User: The target is a bacterial ATPase: MPGNQYTYSRFIYADADKIYRALTEPGALKTWRVPGEMTAAIHSFQLKVGGGYEMSLFYPGNDTLNTGKTRGKEDRFIARYLSLEVNRKVTEAIRFVTDQPGFEKEMIMEIELSPRANGTMVSITYKNLPEVINPEDNEIGTLSSLKKLAAYVA

The starting minibinder is: SVDDFDDEEVRRLSLFPFFFFFPSFGGFGRFFRREFRRLAFRARTPSERRRAFLRALFLALRRRFGFDDDEIVELLRRLARRR

Predicted structure:
């Protein structure tokens, strides 16, 4: 049974093909897919169904110096492409690389592009969001990433 | 601005356990909590403490996530309505 589903959208003043390239190029992913002031590294990338990418998200530098909670840690996940519909939709299965309980199941992220007269409506839907993730925090992070995507393709 | 929120909205928002969790297991949550502790240190009433909470949240959204003030007001009002 699918768990709770959460969809967040932003209208972006760019054509769907430009946005789709940003969804599927590693340089672009490192720029927009990170919320706020975080930085990223992509360890592997293969653009095909059954392929995917592995990405690390790093906290701002001062956080790594504060306590043992952040010592040597990063947020790391593996995304596997379930579907690649050119200029229309990207579907990823995401597995978090962590010892923390509650992250055992894959979550699904679907990014859908709906063309409009002056741009594209971009919608991100999460399925099977781990119960340990606060949905409001996920919303804030996702809207931050969508704002960055809009800036990247502007 | 923070002043756009009435006392009921502030109360509802103060009940959110904002952790700024994914993709941040503590980095952005630690920023929010540090700012909240700093602002709440001077609070003498529960109402002042709830306002300090909202100010810390507003600061975190603006400075760490890059939202503008109008986006923050709309987002926080939407979240307040969910309660």

All structures and binding effects here are predictions, with no binder made or tested.

The first edit is F21N. Binder Phe21 packs against target Phe103 and Val132, and its backbone hydrogen-bonds to Asp137. What happens?

Model: The edit is predicted to be beneficial and starts the running best. Asn21 only grazes target Val132 and Asp137, so the contacts don't explain the gain.

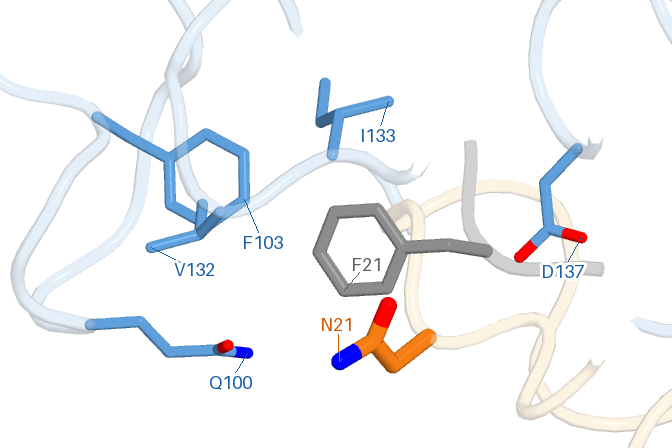
F21N near target Phe103, Val132 and Asp137, with the old side chain gray, the new one orange and target residues blue. Only one of the repeated predictions is pictured each time, with dashes for its possible hydrogen bonds; the text counts only contacts that most of the models share.

User: What about F16L, where the ring rests on target Glu136?

Model: This mutant is a poorer predicted binder and is dropped. Leu16 hardly reaches that glutamate, probably covering it less well than the ring.

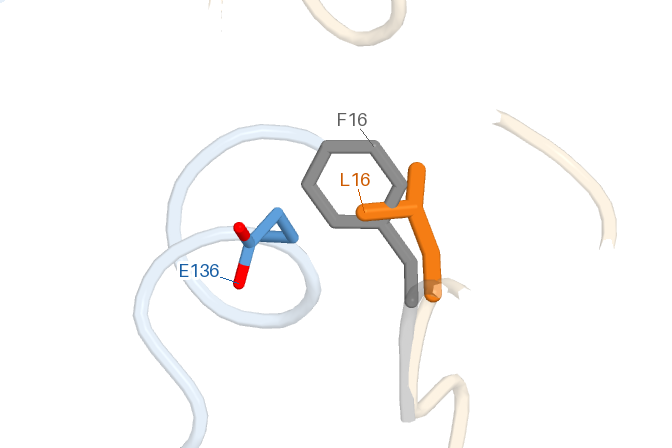
F16L beside target Glu136.

User: Next come S24G, G27E and F28Q. Ser24 brushes target Asp75 and its surroundings, Gly27 brushes Tyr59, and Phe28 has no steady partner.

Model: Together they are computed to be favorable, and all are kept. Gly24's backbone hydrogen-bonds to target Asp75, while Glu27 and binder Arg30 pack on Tyr59. Those contacts may help, but no edit can be credited alone.

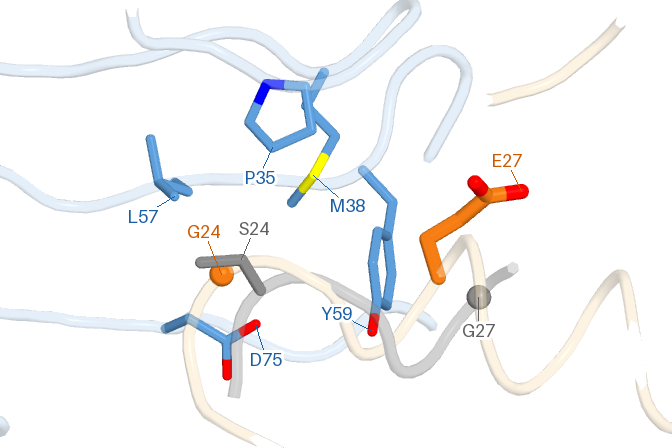
S24G and G27E near target Tyr59 and Asp75.

User: And E9D, in the first helix, with no steady target contact?

Model: Binding is less likely, by the model, so Glu9 stays. Asp9 makes no steady contact either. Aspartate suits helices less well, which could matter indirectly.

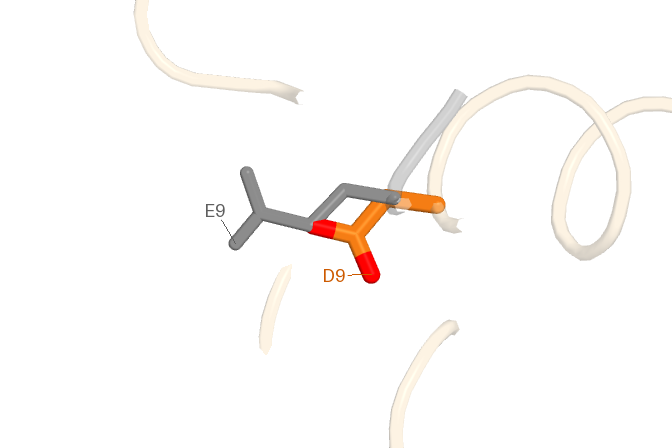
E9D, with no target residue close enough to draw.

User: How does F20L fare? This loop residue packs on target Asp137 and Ile140, and its backbone bonds to Asp137.

Model: It is predicted to be deleterious and is discarded. Leu20 keeps the hydrogen bond but loses the packing, suggesting that a broad ring fits better.

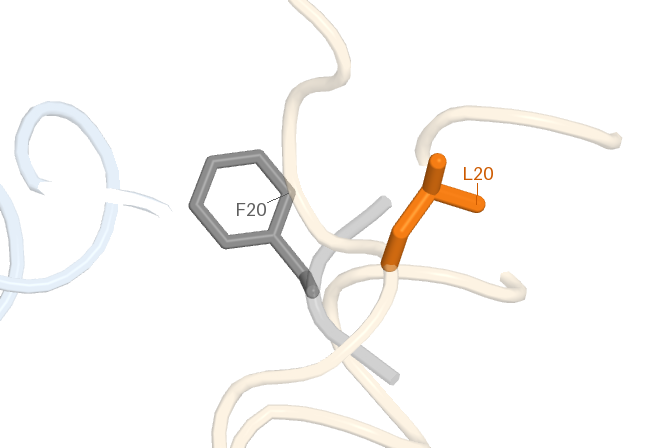
F20L, with the old binder overlaid on the new pose.

User: In helix 4, Leu79 just skims target Glu136, Glu139 and Ile140. What does L79F do?

Model: It gives a better predicted binder, the new running best. Phe79 packs against those same residues, apparently filling space on the target helix that leucine leaves open.

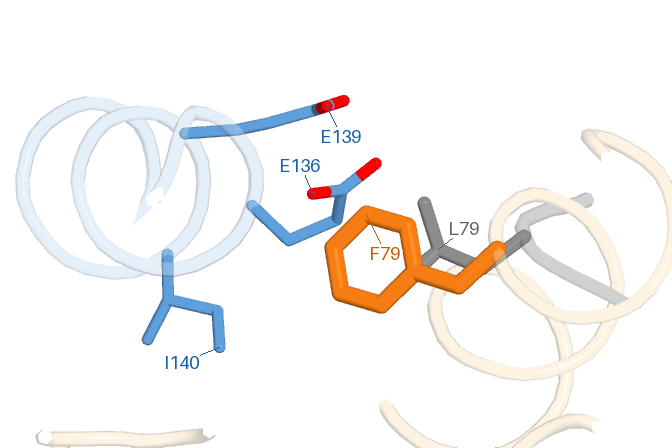
L79F facing target Glu136, Glu139 and Ile140.

User: Suppose F79N then replaces the ring lying on that helix?

Model: The mutant is far less likely to bind, by the model, and Phe79 stays. Asn79 hydrogen-bonds to target Glu139, which seems poor compensation for the lost packing.

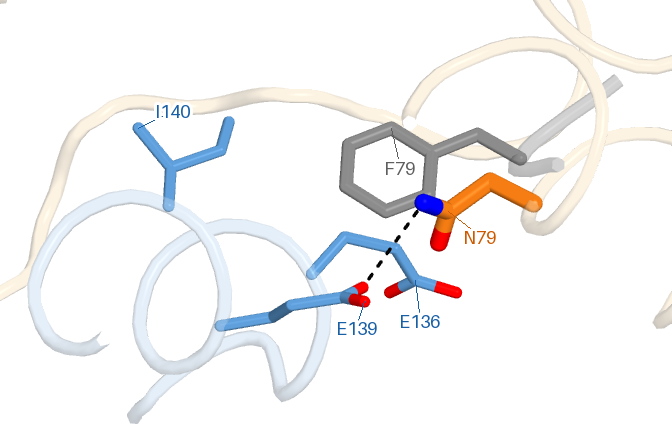
F79N by target Glu136, Glu139 and Ile140.

User: Consider E27Y, Q28L and F79H. Glu27 packs on target Tyr59 and Pro60, Gln28 grazes Pro35 and Met38, and Phe79 covers Glu136, Glu139 and Ile140.

Model: The set is computed to be highly unfavorable and is rejected. No reliable pose emerges, so the cause cannot be assigned.

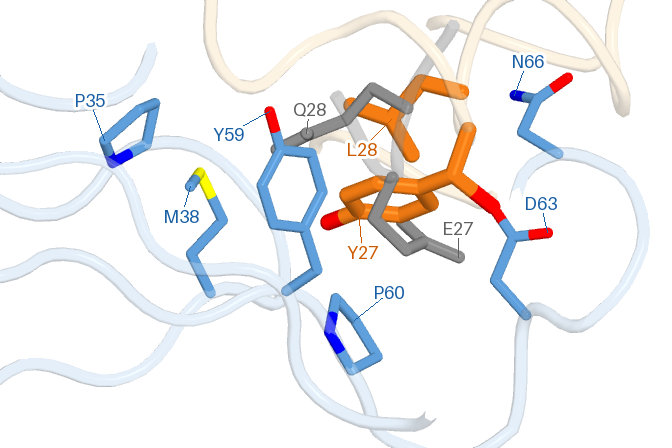
E27Y and Q28L near target Pro35, Met38, Tyr59 and Pro60.

User: What of G26S, in helix 2, where glycine has no lasting target contact?

Model: It is predicted to be neutral, leaving the running best unchanged. Ser26 packs on target Tyr59 and hydrogen-bonds to Asp75, but packing lost by binder Phe19, Phe22 and Phe25 may offset that.

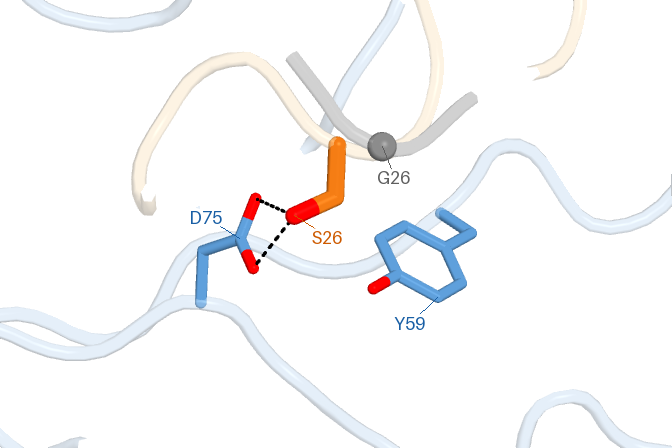
G26S near target Tyr59 and Asp75.

User: Now F16I, F19Y and F22A. Phe16 lies on target Glu136, Phe19 touches Ile140 and bonds to Asp137, and Phe22 contacts Ile133, Asp137 and Asn138.

Model: This mutant is more likely to bind, by the model, and becomes the running best. Ile16 retains the packing, Tyr19 retains the backbone bond, and Ala22 sits against target Phe103 and Ile133. Less bulk may let the loop settle, though the edits' shares are unknown.

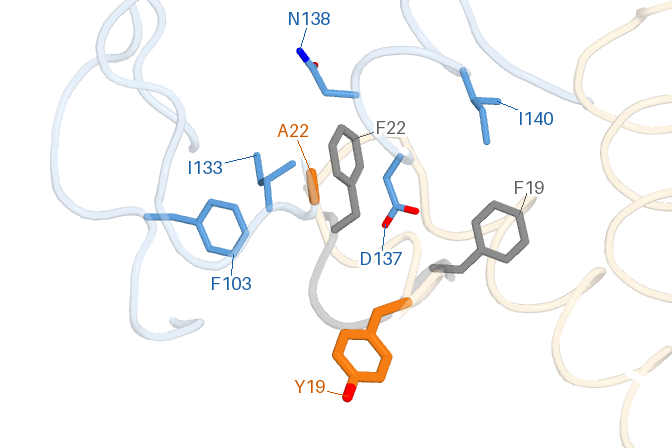
F22A and F19Y near target Phe103, Ile133, Asp137 and Ile140.

User: Asn21 now hydrogen-bonds to the backbone of target Val132. What follows from the reversal N21F?

Model: A much poorer predicted binder, so Asn21 remains. The pose shifts, Phe21 finds no steady partner, and binder Ala22 loses its packing. Asparagine's amide, unlike a phenyl ring, can bond to backbone and probably anchors the loop.

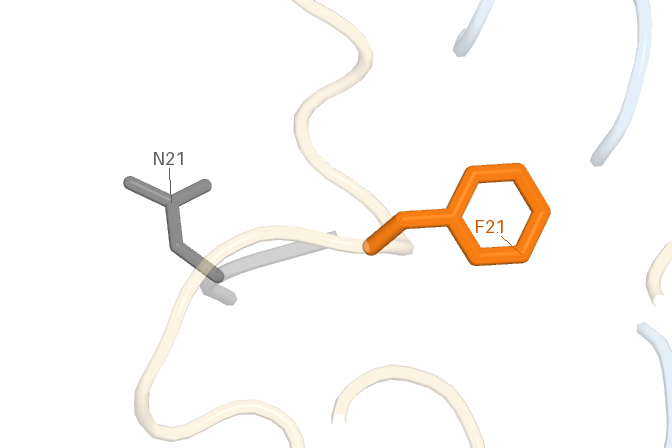
N21F, with the old binder superimposed on the new pose.

User: And F79R, at the ring covering target Glu136, Glu139 and Ile140?

Model: It is predicted to be strongly deleterious and is dropped. There is no trustworthy pose to inspect. Despite the nearby acids, nonpolar packing seems to matter more here than charge.

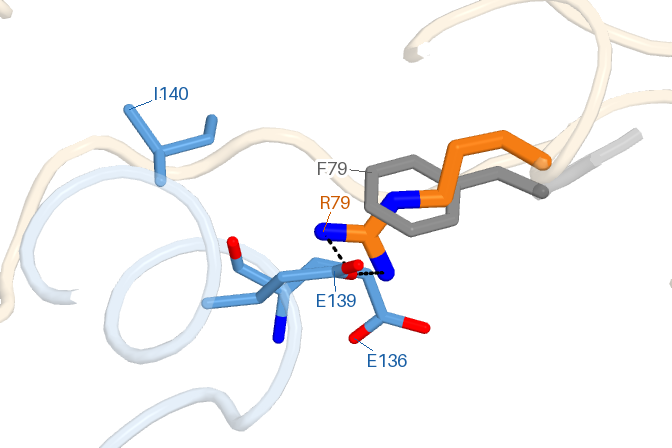
F79R near target Glu136, Glu139 and Ile140.

User: Phe25 packs on target Asp137 and Gly141. How about F25N?

Model: That is computed to be very unfavorable, so Phe25 stays. Asn25 makes no steady contact. Lacking a side chain, the target glycine likely leaves a hollow that needs a large group.

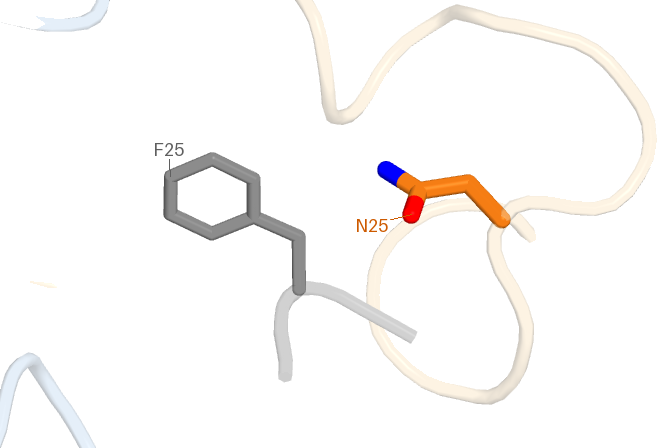
F25N, with the old binder laid onto the new pose.

User: Take N21L, E27K and F79W. Asn21 bonds to target Val132, Glu27 bonds to Glu37's backbone and packs around Tyr59, and Phe79 lies on the target helix.

Model: Binding becomes far less likely, by the model, and none is kept. In a shifted pose, Leu21 loses contact, Lys27 meets target Gly61, and Trp79 packs on Glu136 and Ile140 while bonding to Glu139. The lost backbone anchors may contribute, but the effects are entangled.

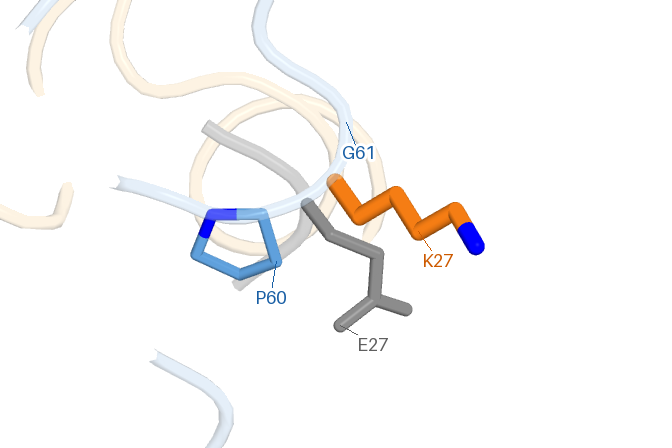
E27K near target Pro60 and Gly61, with the old binder overlaid on the new pose.

User: What about I16L, F65Y and R83K? Ile16 packs on target Glu136, and Arg83 forms a salt bridge with it. Phe65 covers Ile140, Gly141 and Ser144, with a backbone bond to Ser144.

Model: The result is a far poorer predicted binder, also discarded. The pose moves: Leu16 still packs, Tyr65 reaches target Pro35 but loses the Ser144 bond, and Lys83 disengages. Either loss could matter.

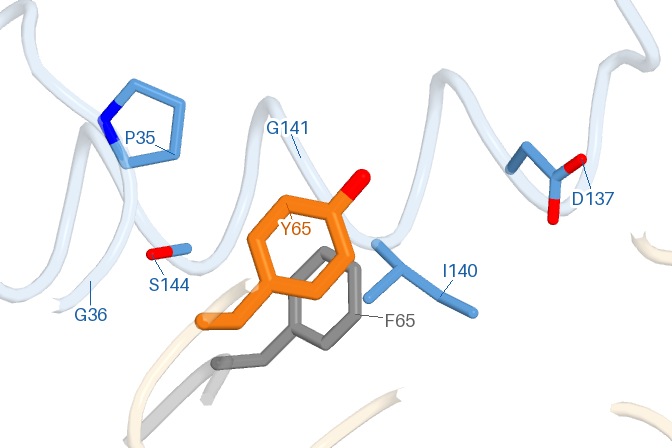
F65Y among target Pro35, Ile140, Gly141 and Ser144.

User: Next are F20N, N21K and D68Y. Phe20 contacts target Asp137 and Ile140, Asn21 bonds to Val132, and Asp68 grazes Lys147.

Model: They are predicted to be highly deleterious and are set aside. Asn20, Lys21 and Tyr68 merely brush target Asp137, Gln100 and Lys147, respectively. A weakened loop grip is a plausible cause, though no edit is isolated.

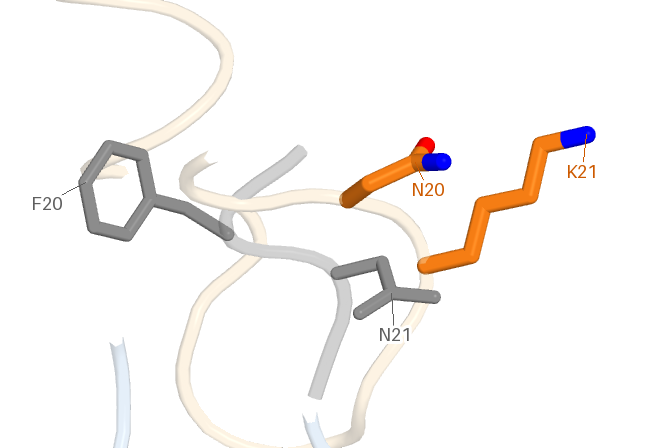
F20N and N21K, with the old binder overlaid on the new pose.

User: How do N21F, Q28S and E71D fare? Asn21 holds target Val132, Gln28 packs on Pro35 and Gly36, and Glu71 forms a salt bridge with Lys147.

Model: The combination is computed to be strongly unfavorable and is rejected. Phe21 and Asp71 make only glancing contacts, and Ser28 nothing steady. N21F alone already does great predicted harm, so the shorter side chains' cost is unclear.

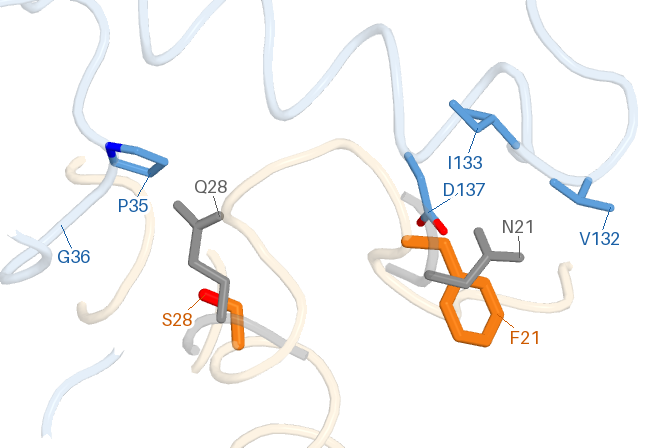
N21F and Q28S near target Pro35, Gly36 and Val132.

User: And E71G by itself, where glutamate both packs and pairs with target Lys147?

Model: This mutant is much less likely to bind, by the model, so Glu71 stays. No dependable pose results. Glycine cannot form the salt bridge and may also loosen helix 4.

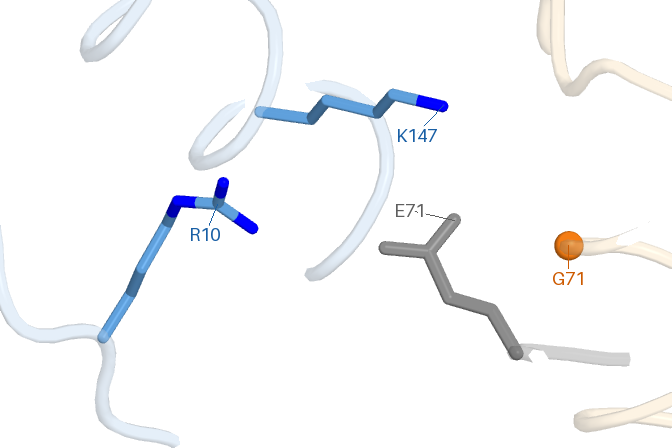
E71G near target Arg10 and Lys147.

User: Arg82 makes a salt bridge with target Glu139. What does R82Y do?

Model: It is predicted to be deleterious and is not kept. Tyr82 has no steady contact, so the missing charge pair is the likely reason.

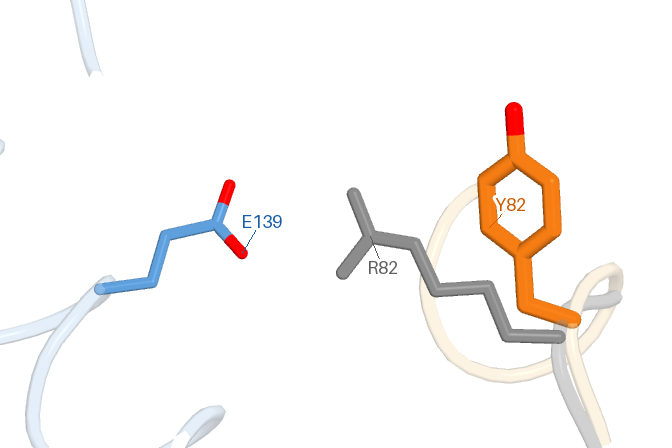
R82Y beside target Glu139.

User: Which design is best overall, and what does this target want?

Model: The best carries F16I, F19Y, F21N, F22A, S24G, G27E, F28Q and L79F. It is a far better predicted binder than the start, with a confidently modelled interface.

Its sequence is: SVDDFDDEEVRRLSLIPFYFNAPGFGEQGRFFRREFRRLAFRARTPSERRRAFLRALFLALRRRFGFDDDEIVELLRRFARRR

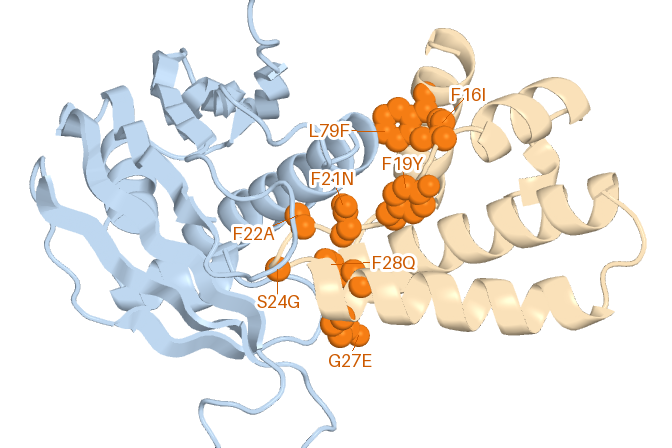
The final complex, with the target pale blue, the binder pale orange and changed side chains as orange spheres.

The predictions favor covering the target helix from Glu136 to Lys147 with phenylalanines at binder positions 20, 25 and 79. Phe65 lies there too, though it is never edited alone. Around this core, they favor complementary charges: binder Glu71 for target Lys147, and binder Arg82 for target Glu139.

In the binder loop, they favor a small amide at 21 to reach the backbone of target Val132. Ile16, Tyr19, Ala22, Gly24, Glu27 and Gln28 fit well, but enter only in groups.

They disfavor phenylalanine at 21, leucine at 20, asparagine at 25, asparagine or arginine at 79, and removing the charge at 71 or 82. An added hydrogen bond seems of little value when it costs packing.